The starting design was a nanobody modelled against a NIPSNAP domain-containing protein from Actinomycetes, its three binding loops (CDRs) resting on a surface of helices and strands.

Target sequence, possibly one domain of the protein: MPRTTQLRTYTIREGLLDEWAGKWRDLVVPLRLELGFEIGGAWLDRERSQFIWLISYEGEDTFEEANERYWASPKREALGLDPAEYLVGRDVRVVDPVQ

Starting design: AVQLQASGGGFVQPGGSLRLSCAASGFTFSRYSMNWFRQAPGKEREFVSEIWGGGDITYYADSVKGRFTISRDNSKNTVYLQMNSLRAEDTATYYCAKGYFDFVPSKDYTYWGQGTQVTVSS

Backbone model:
Amino acid sequence: MPRTTQLRTYTIREGLLDEWAGKWRDLVVPLRLELGFEIGGAWLDRERSQFIWLISYEGEDTFEEANERYWASPKREALGLDPAEYLVGRDVRVVDPVQ
Amino acid sequence: AVQLQASGGGFVQPGGSLRLSCAASGFTFSRYSMNWFRQAPGKEREFVSEIWGGGDITYYADSVKGRFTISRDNSKNTVYLQMNSLRAEDTATYYCAKGYFDFVPSKDYTYWGQGTQVTVSS
Repeated sequence: MPRTTQLRTYTIREGLLDEWAGKWRDLVVPLRLELGFEIGGAWLDRERSQFIWLISYEGEDTFEEANERYWASPKREALGLDPAEYLVGRDVRVVDPVQ
Repeated sequence: AVQLQASGGGFVQPGGSLRLSCAASGFTFSRYSMNWFRQAPGKEREFVSEIWGGGDITYYADSVKGRFTISRDNSKNTVYLQMNSLRAEDTATYYCAKGYFDFVPSKDYTYWGQGTQVTVSS
């Protein structure tokens, strides 16, 4: 299946931006990499309390199918990380590379 | 096993209203977002609405914004879609889905259960 890249912008509850980023780095990133995702970068916009990152997937199946496996994974549940405690909004876009 | 049972569809005249329900079981309902999708014959399944686990964060497709309202009752493991000002283009089979906050609404995939048919015709 073709490579899919998502640009994700999460709006984080005031005061929790650094805590979210730390948990994302320590808990989310290792599991995403284990499941075949690639992380293209991550950034903070402190004025807007936003966490911005790029995630990609290319495999025998679609990004959406791989993302379902991530959420259904016992390892994901075991993280004990509930995004609703941190996020107040999200914007997710499929993006293409400049050629 | 996750079970999702959508109901409440029917025939309605343009401008009319319907309320869809989706009963869920097999997972901790309040920890997940819930989504509505719809599919007209010969078309891809498309996103309609999403509600996050706490019930206070919602999203709508532009085509339904202002006319449809999603809600949930976590004590009954049920998500609802109130559809007002219905139009012929709202005719479709409506499906509910267990969602994740990072779910991309533009892609087809198969979730659980059968949908409920909504037909808007004069």

Residues are numbered sequentially along each chain, not by an antibody scheme. In the binder's CDR3, Tyr100, Phe101 and Asp102 gathered around the target's helical Trp71, while Tyr109 and Tyr111 met target Glu64 and Glu68. In CDR2, Trp52 and Ile57 covered the target's Leu87 to Arg90, and Glu50 paired with that arginine. Arg31 of CDR1 formed a salt bridge with target Glu77.

All structures, and every gain or loss of binding, were computed rather than measured. Each mutant was made from the best design so far, the incumbent, and compared with it.

## Mutant 1: p.Tyr100Lys

Binder Tyr100 lay against target Glu68 and Trp71. Once it became lysine, the binder was predicted to grip more loosely than the incumbent did. No reliable pose emerged, but a positive charge near Glu68 was apparently no substitute for an aromatic ring.

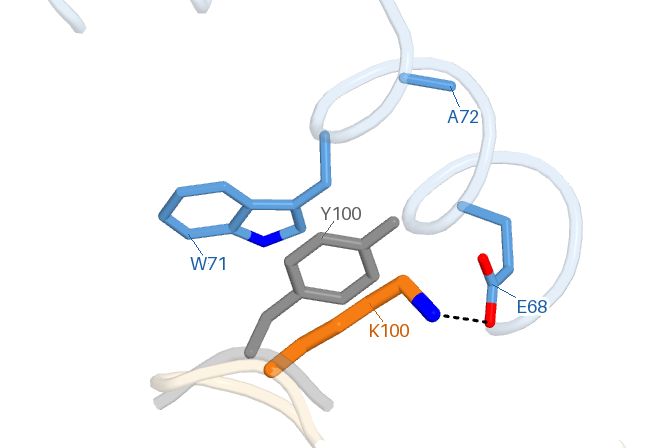
The p.Tyr100Lys site, with the old side chain in gray, the new in orange, and target Glu68, Trp71 and Ala72 in blue. These views use one predicted model apiece and draw its polar contacts as dashes; the text goes by what most predictions agree on, which may be fewer bonds.

## Mutant 2: p.Tyr100His/p.Lys107Phe

The same tyrosine was changed along with binder Lys107, which had no steady target contact. With both mutations applied, predicted binding was roughly maintained, and the incumbent stayed. The pose was uncertain. Histidine may have preserved some ring packing, although compensation by Phe107 could not be excluded.

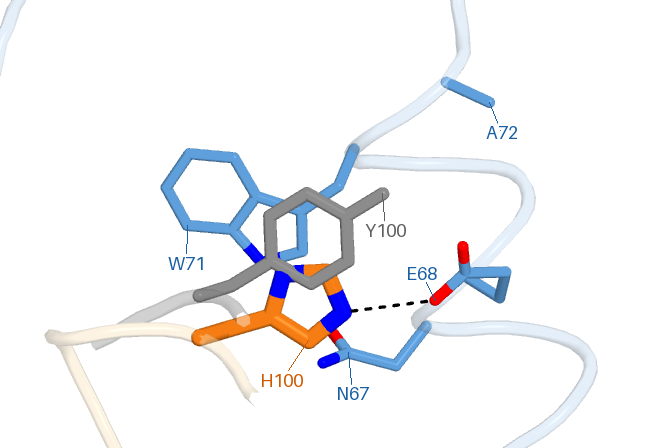
The p.Tyr100His site with target Asn67, Glu68, Trp71 and Ala72.

## Mutant 3: p.Tyr109Gly

Binder Tyr109 rested on target Glu64. Following its replacement by glycine, the binder was expected to bind about as strongly as before, and the mutation was not kept. Although the mutant could not be placed reliably, the result suggested that this ring contributed little.

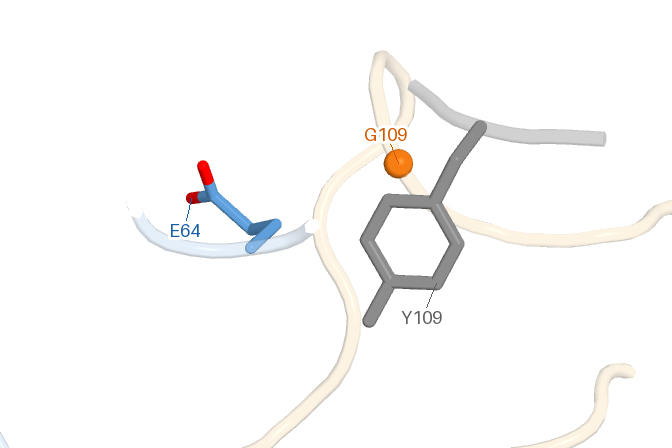
The p.Tyr109Gly site beside target Glu64.

## Mutant 4: p.Tyr100Pro/p.Asp102Ile

Binder Asp102 formed salt bridges with target Arg8 and Arg32 and hydrogen bonds with Asn67 and Trp71; binder Tyr100 touched that same tryptophan. Given proline at 100 and isoleucine at 102, computed binding dropped. No dependable pose was found. Isoleucine cannot make those polar bonds and proline constrains the backbone, so either could have been responsible.

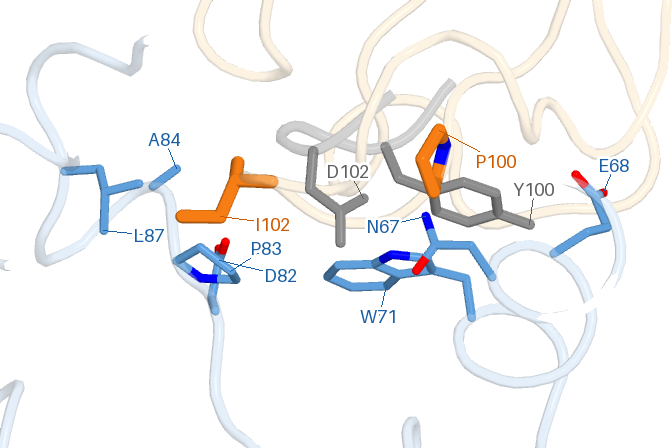
The p.Tyr100Pro/p.Asp102Ile mutant laid onto the incumbent's pose, with target Asn67, Glu68, Trp71, Pro83 and Leu87.

## Mutant 5: p.Arg31Leu/p.Tyr100Asp

Binder Arg31 paired with target Glu77, and binder Tyr100 leaned on Glu68 and Trp71. Once both were replaced, the modelled grip was looser than the incumbent's. The geometry was unresolved, but losing a positive charge and adding a negative one plausibly suited these acidic neighbours poorly.

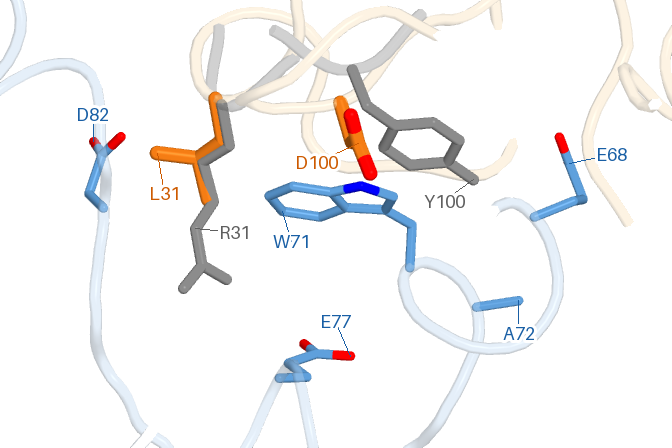
The p.Arg31Leu/p.Tyr100Asp mutant laid onto the incumbent's pose, with target Glu68, Trp71 and Glu77.

## Mutant 6: p.Tyr59Gln/p.Asp102Gln

Binder Tyr59 only grazed target Gly89 and Arg90, whereas Asp102 engaged two target arginines. With glutamine at both positions, predicted binding was reduced. No trustworthy pose resulted. The lost charge was a likely cause, though the two mutations were not separated.

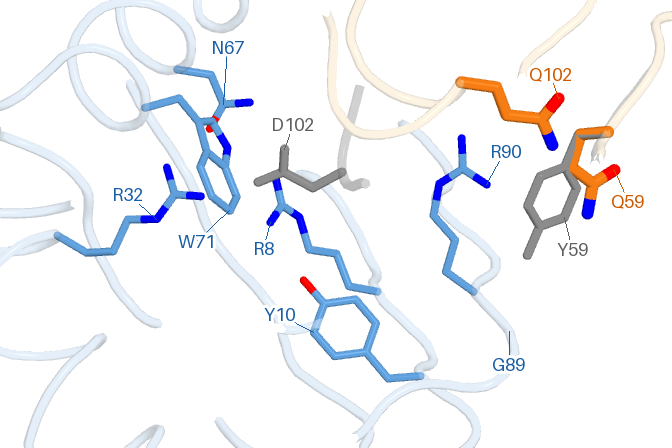
The p.Tyr59Gln/p.Asp102Gln mutant laid onto the incumbent's pose, with target Arg8, Arg32, Gly89 and Arg90.

## Mutant 7: p.Asp102Asn

Here binder Asp102, the partner of target Arg8 and Arg32, was changed alone. Following the mutation, the binder was predicted to bind more weakly. Its placement was uncertain, but asparagine is nearly the same size and shape as aspartate, which pointed to the charged carboxylate as the feature that mattered.

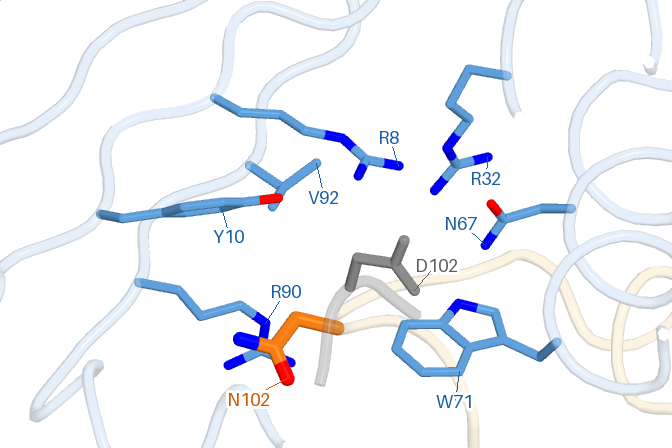
The p.Asp102Asn mutant laid onto the incumbent's pose, with target Arg8, Arg32, Asn67 and Trp71.

## Mutant 8: p.Phe101Tyr/p.Asp102Trp

Next to the salt-bridging Asp102, binder Phe101 nestled among target Tyr10, Trp71, Pro83 and Leu87, its backbone bonded to Arg90. Given larger residues at both positions, predicted binding fell. The new contacts could not be established; crowding may have compounded the loss of charge.

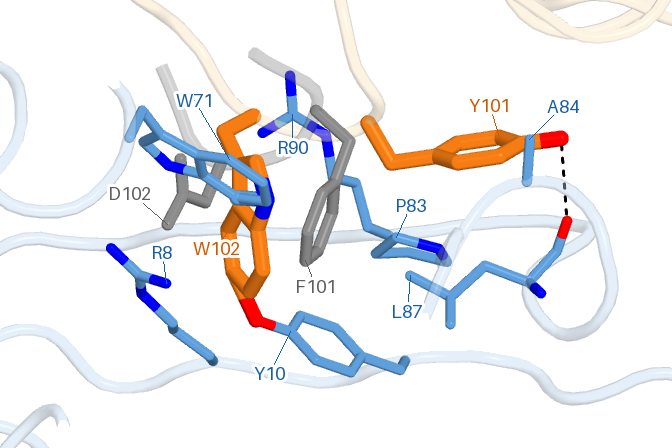
The p.Phe101Tyr/p.Asp102Trp sites with target Arg8, Tyr10, Trp71, Pro83 and Leu87.

## Mutant 9: p.Tyr100Pro/p.Lys107Arg

Binder Tyr100 contacted target Glu68 and Trp71, while binder Lys107 had no regular partner. Once these became proline and arginine, a looser grip was expected. No clear pose emerged. Proline seemed the likelier cause, since the other exchange conserved charge at a position with little contact.

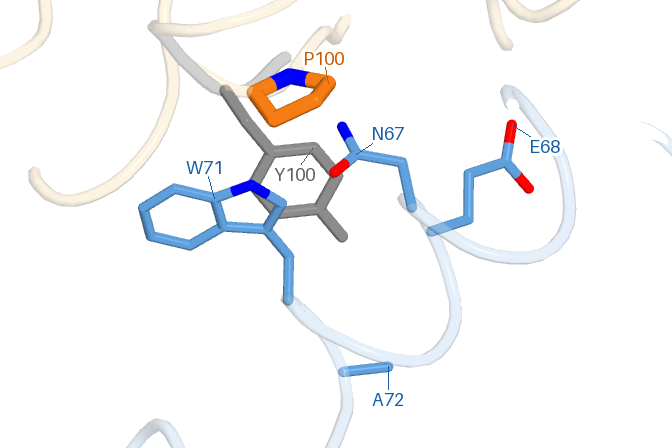
The p.Tyr100Pro site with target Asn67, Glu68, Trp71 and Ala72.

## Mutant 10: p.Tyr59Gln/p.Asp102Glu

The binder's lightly engaged Tyr59 was again changed together with Asp102, the partner of target Arg8 and Arg32. With this pair applied, computed binding was reduced, and the starting design remained the incumbent. The pose was unsettled. Glutamate keeps the charge but may have been too long, although Gln59 could also have contributed.

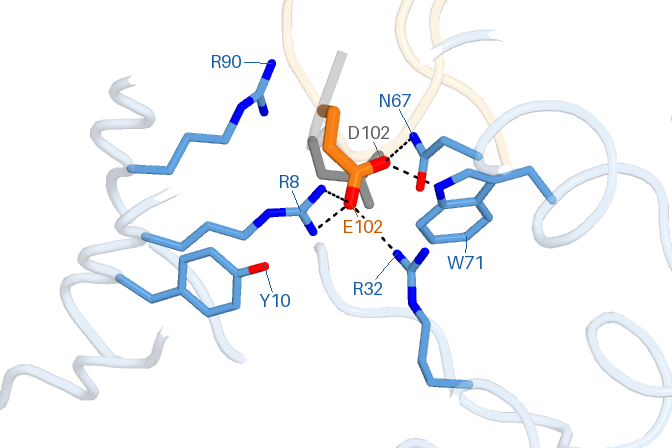
The p.Asp102Glu site with target Arg8, Arg32, Asn67 and Trp71.

## Mutant 11: p.Tyr59Phe/p.Phe101Val

Binder Tyr59 brushed target Gly89 and Arg90, and the ring of binder Phe101 met Tyr10, Trp71, Pro83 and Leu87. Following the two mutations, the binder was predicted to bind more strongly and became the incumbent.

Phe59 now lay against target Gly89. Val101 kept the backbone hydrogen bond to target Arg90 but gave up the ring's packing, and binder Ile57 lost contact with Val88. These contacts did not readily explain the gain. Valine's preference for an extended backbone may have helped it pair with the target strand, but neither mutation was tested alone.

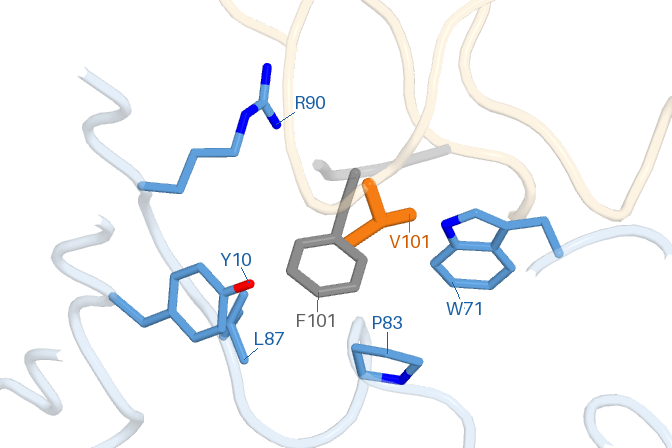
The p.Phe101Val site with target Tyr10, Trp71, Pro83, Leu87 and Arg90.

## Mutant 12: p.Trp52Met

In the new incumbent, binder Trp52 covered target Ala84 and Leu87. Given methionine there, predicted binding dropped sharply. No reliable pose remained. A thin, flexible side chain probably could not replace the broad indole ring on this nonpolar patch.

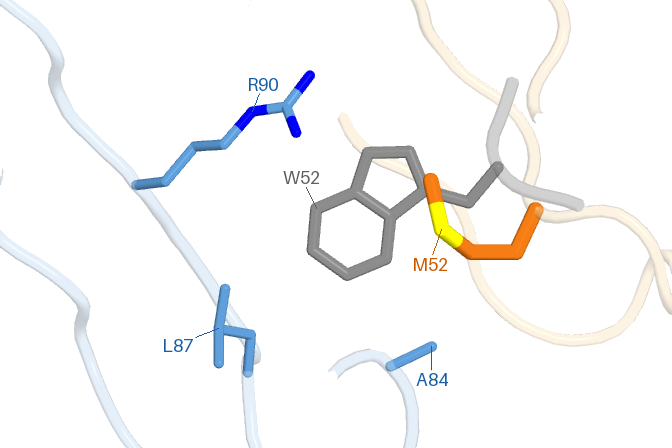
The p.Trp52Met site with target Ala84, Leu87 and Arg90.

## Mutant 13: p.Phe103Gln

Binder Phe103 pressed against target Glu64, Asn67 and Val92. Once it became glutamine, the binder was predicted to grip more tightly than the incumbent did, and the mutation was carried forward.

Gln103 hydrogen-bonded to target Gln6 and, through its backbone, to Arg90. Elsewhere, binder Tyr32 gained a bond to the backbone of target Trp71, and Ile57 returned to Val88. Binder Phe59, Lys98 and Ser106 lost their respective contacts with target Gly89, Glu68 and Glu64. An amide apparently suited this partly polar site better than a phenyl ring.

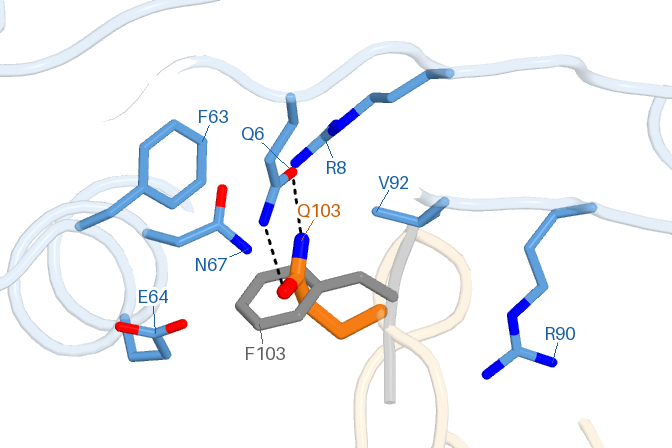
The p.Phe103Gln site with target Gln6, Glu64, Asn67, Arg90 and Val92.

## Mutant 14: p.Gln103Tyr

Binder Gln103, bonded to target Gln6 and Arg90, was next changed to tyrosine. With this mutation applied, modelled binding was greatly reduced. Tyr103 kept the backbone bond and touched target Asn67 and Val92, but lost Gln6. Binder Lys98 and Tyr100 gained bonds to target Glu68, while Arg31, Tyr32 and Ile57 of the binder each lost a contact. As with phenylalanine, a ring here seemed to seat the binder less favorably.

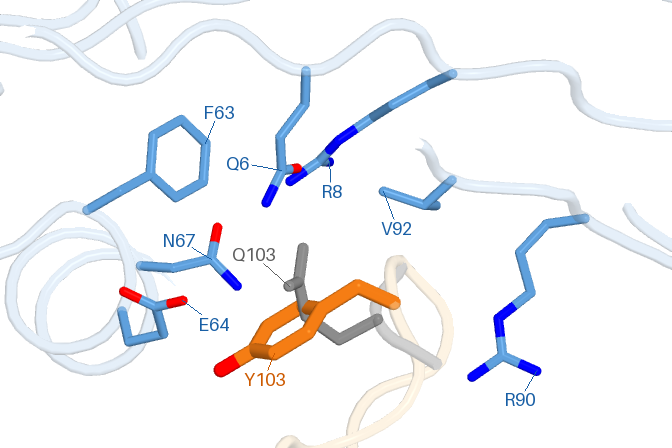
The p.Gln103Tyr site with target Gln6, Asn67, Arg90 and Val92.

## Mutant 15: p.Trp52Asn/p.Asp56Tyr

Binder Trp52 now spanned target Ala84 and Leu87 to Arg90, and binder Asp56 formed a salt bridge with Arg13. Following both mutations, the binder was expected to bind far more weakly. The pose shifted: Asn52 met target Asp82 and Ala84, Tyr56 met Glu85, and binder Ile57 left Val88 for Ala84 and Glu85. Binder Tyr32 and Tyr100 also lost contacts. The new interactions apparently could not repay the loss of the indole and the salt bridge.

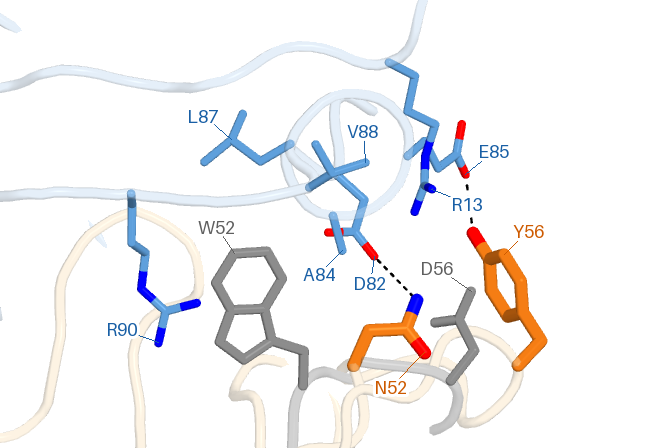
The p.Trp52Asn/p.Asp56Tyr sites with target Arg13, Asp82, Ala84, Glu85 and Leu87.

## Mutant 16: p.Ile57Val/p.Val104Asn

Binder Ile57 and Val104 rested on target Val88 and Val92, respectively. Given the two mutations, predicted binding rose, and this mutant became the incumbent. Val57 still touched Val88, while Asn104 formed a hydrogen bond to the backbone of Val92. That bond was a plausible source of the gain, though the smaller residue at 57 may have shared in it.

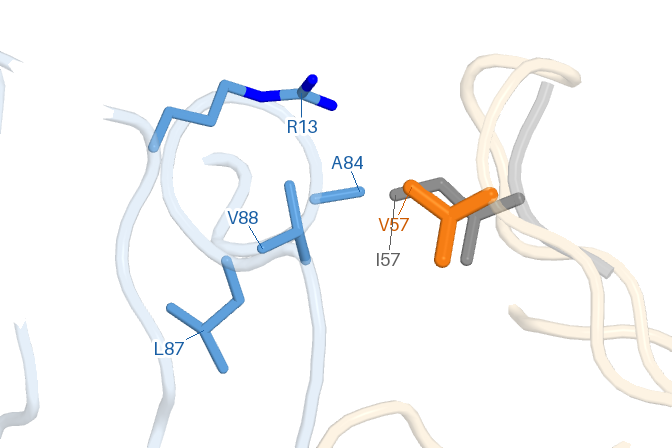
The p.Ile57Val site with target Arg13, Ala84, Leu87 and Val88.

## Mutant 17: p.Glu50Ala/p.Val57Leu

Binder Glu50 paired with target Arg90, and binder Val57 lay on Val88. Once both were replaced, the computed grip was far looser than the incumbent's. No dependable pose was obtained. Removing the salt bridge was probably costly, but leucine may also have fitted poorly.

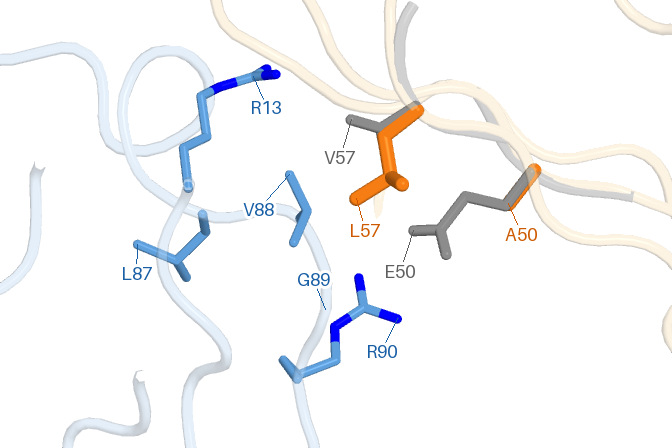
The p.Glu50Ala/p.Val57Leu mutant laid onto the incumbent's pose, with target Val88, Gly89 and Arg90.

## Mutant 18: p.Asn104Lys

Binder Asn104 was hydrogen-bonded to the backbone of target Val92. With lysine in its place, predicted binding was reduced. Lys104 made only glancing contact with target Arg90 and Val92. The lost bond, and perhaps a positive charge near Arg90, offered a reasonable explanation.

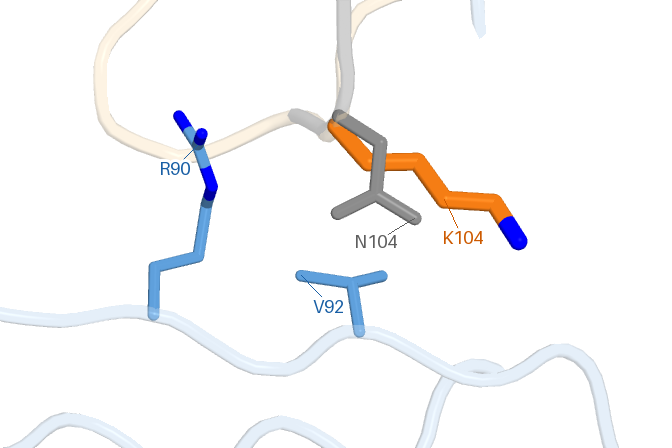
The p.Asn104Lys site with target Arg90 and Val92.

## The resulting design

The best design was mutant 16, which carried p.Ile57Val/p.Tyr59Phe/p.Phe101Val/p.Phe103Gln/p.Val104Asn. It was predicted to bind far more strongly than the starting design, and its interface was modelled with confidence.

Final sequence: AVQLQASGGGFVQPGGSLRLSCAASGFTFSRYSMNWFRQAPGKEREFVSEIWGGGDVTFYADSVKGRFTISRDNSKNTVYLQMNSLRAEDTATYYCAKGYVDQNPSKDYTYWGQGTQVTVSS

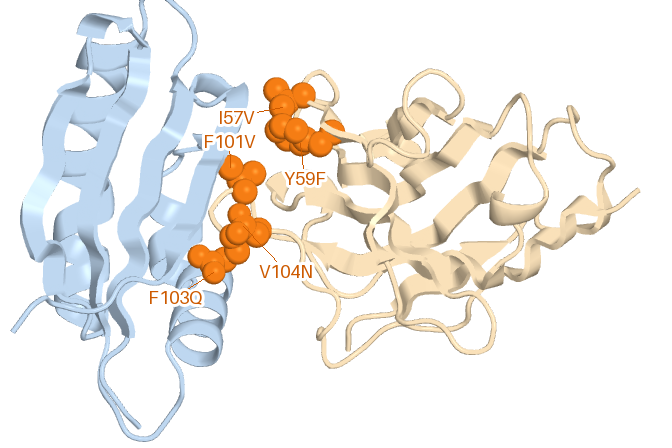
The whole final complex, with the target in pale blue, the binder in pale orange, and side chains that differ from the start as orange spheres.

The predictions favored a CDR3 that followed the target's strand, with backbone hydrogen bonds from binder positions 100, 101 and 103 to target Arg90. The preferred side chains were an aromatic ring at 100 against target Glu68 and Trp71, aspartate at 102 for Arg8 and Arg32, glutamine at 103 for Gln6, and asparagine at 104 for the backbone of Val92. Valine at 101 was favored in company with Phe59.

In CDR2, the favored arrangement placed Trp52 and a branched nonpolar residue at 57 over target Leu87 and Val88, flanked by binder Glu50 and Asp56 facing target Arg90 and Arg13, though neither acid was tested alone. In CDR1, Arg31 and Tyr32 held target Glu77 and Trp71. The predictions argued against replacing binder Trp52 or Asp102, against lysine, aspartate or proline at 100, against a bulky ring at 103, and against lysine at 104.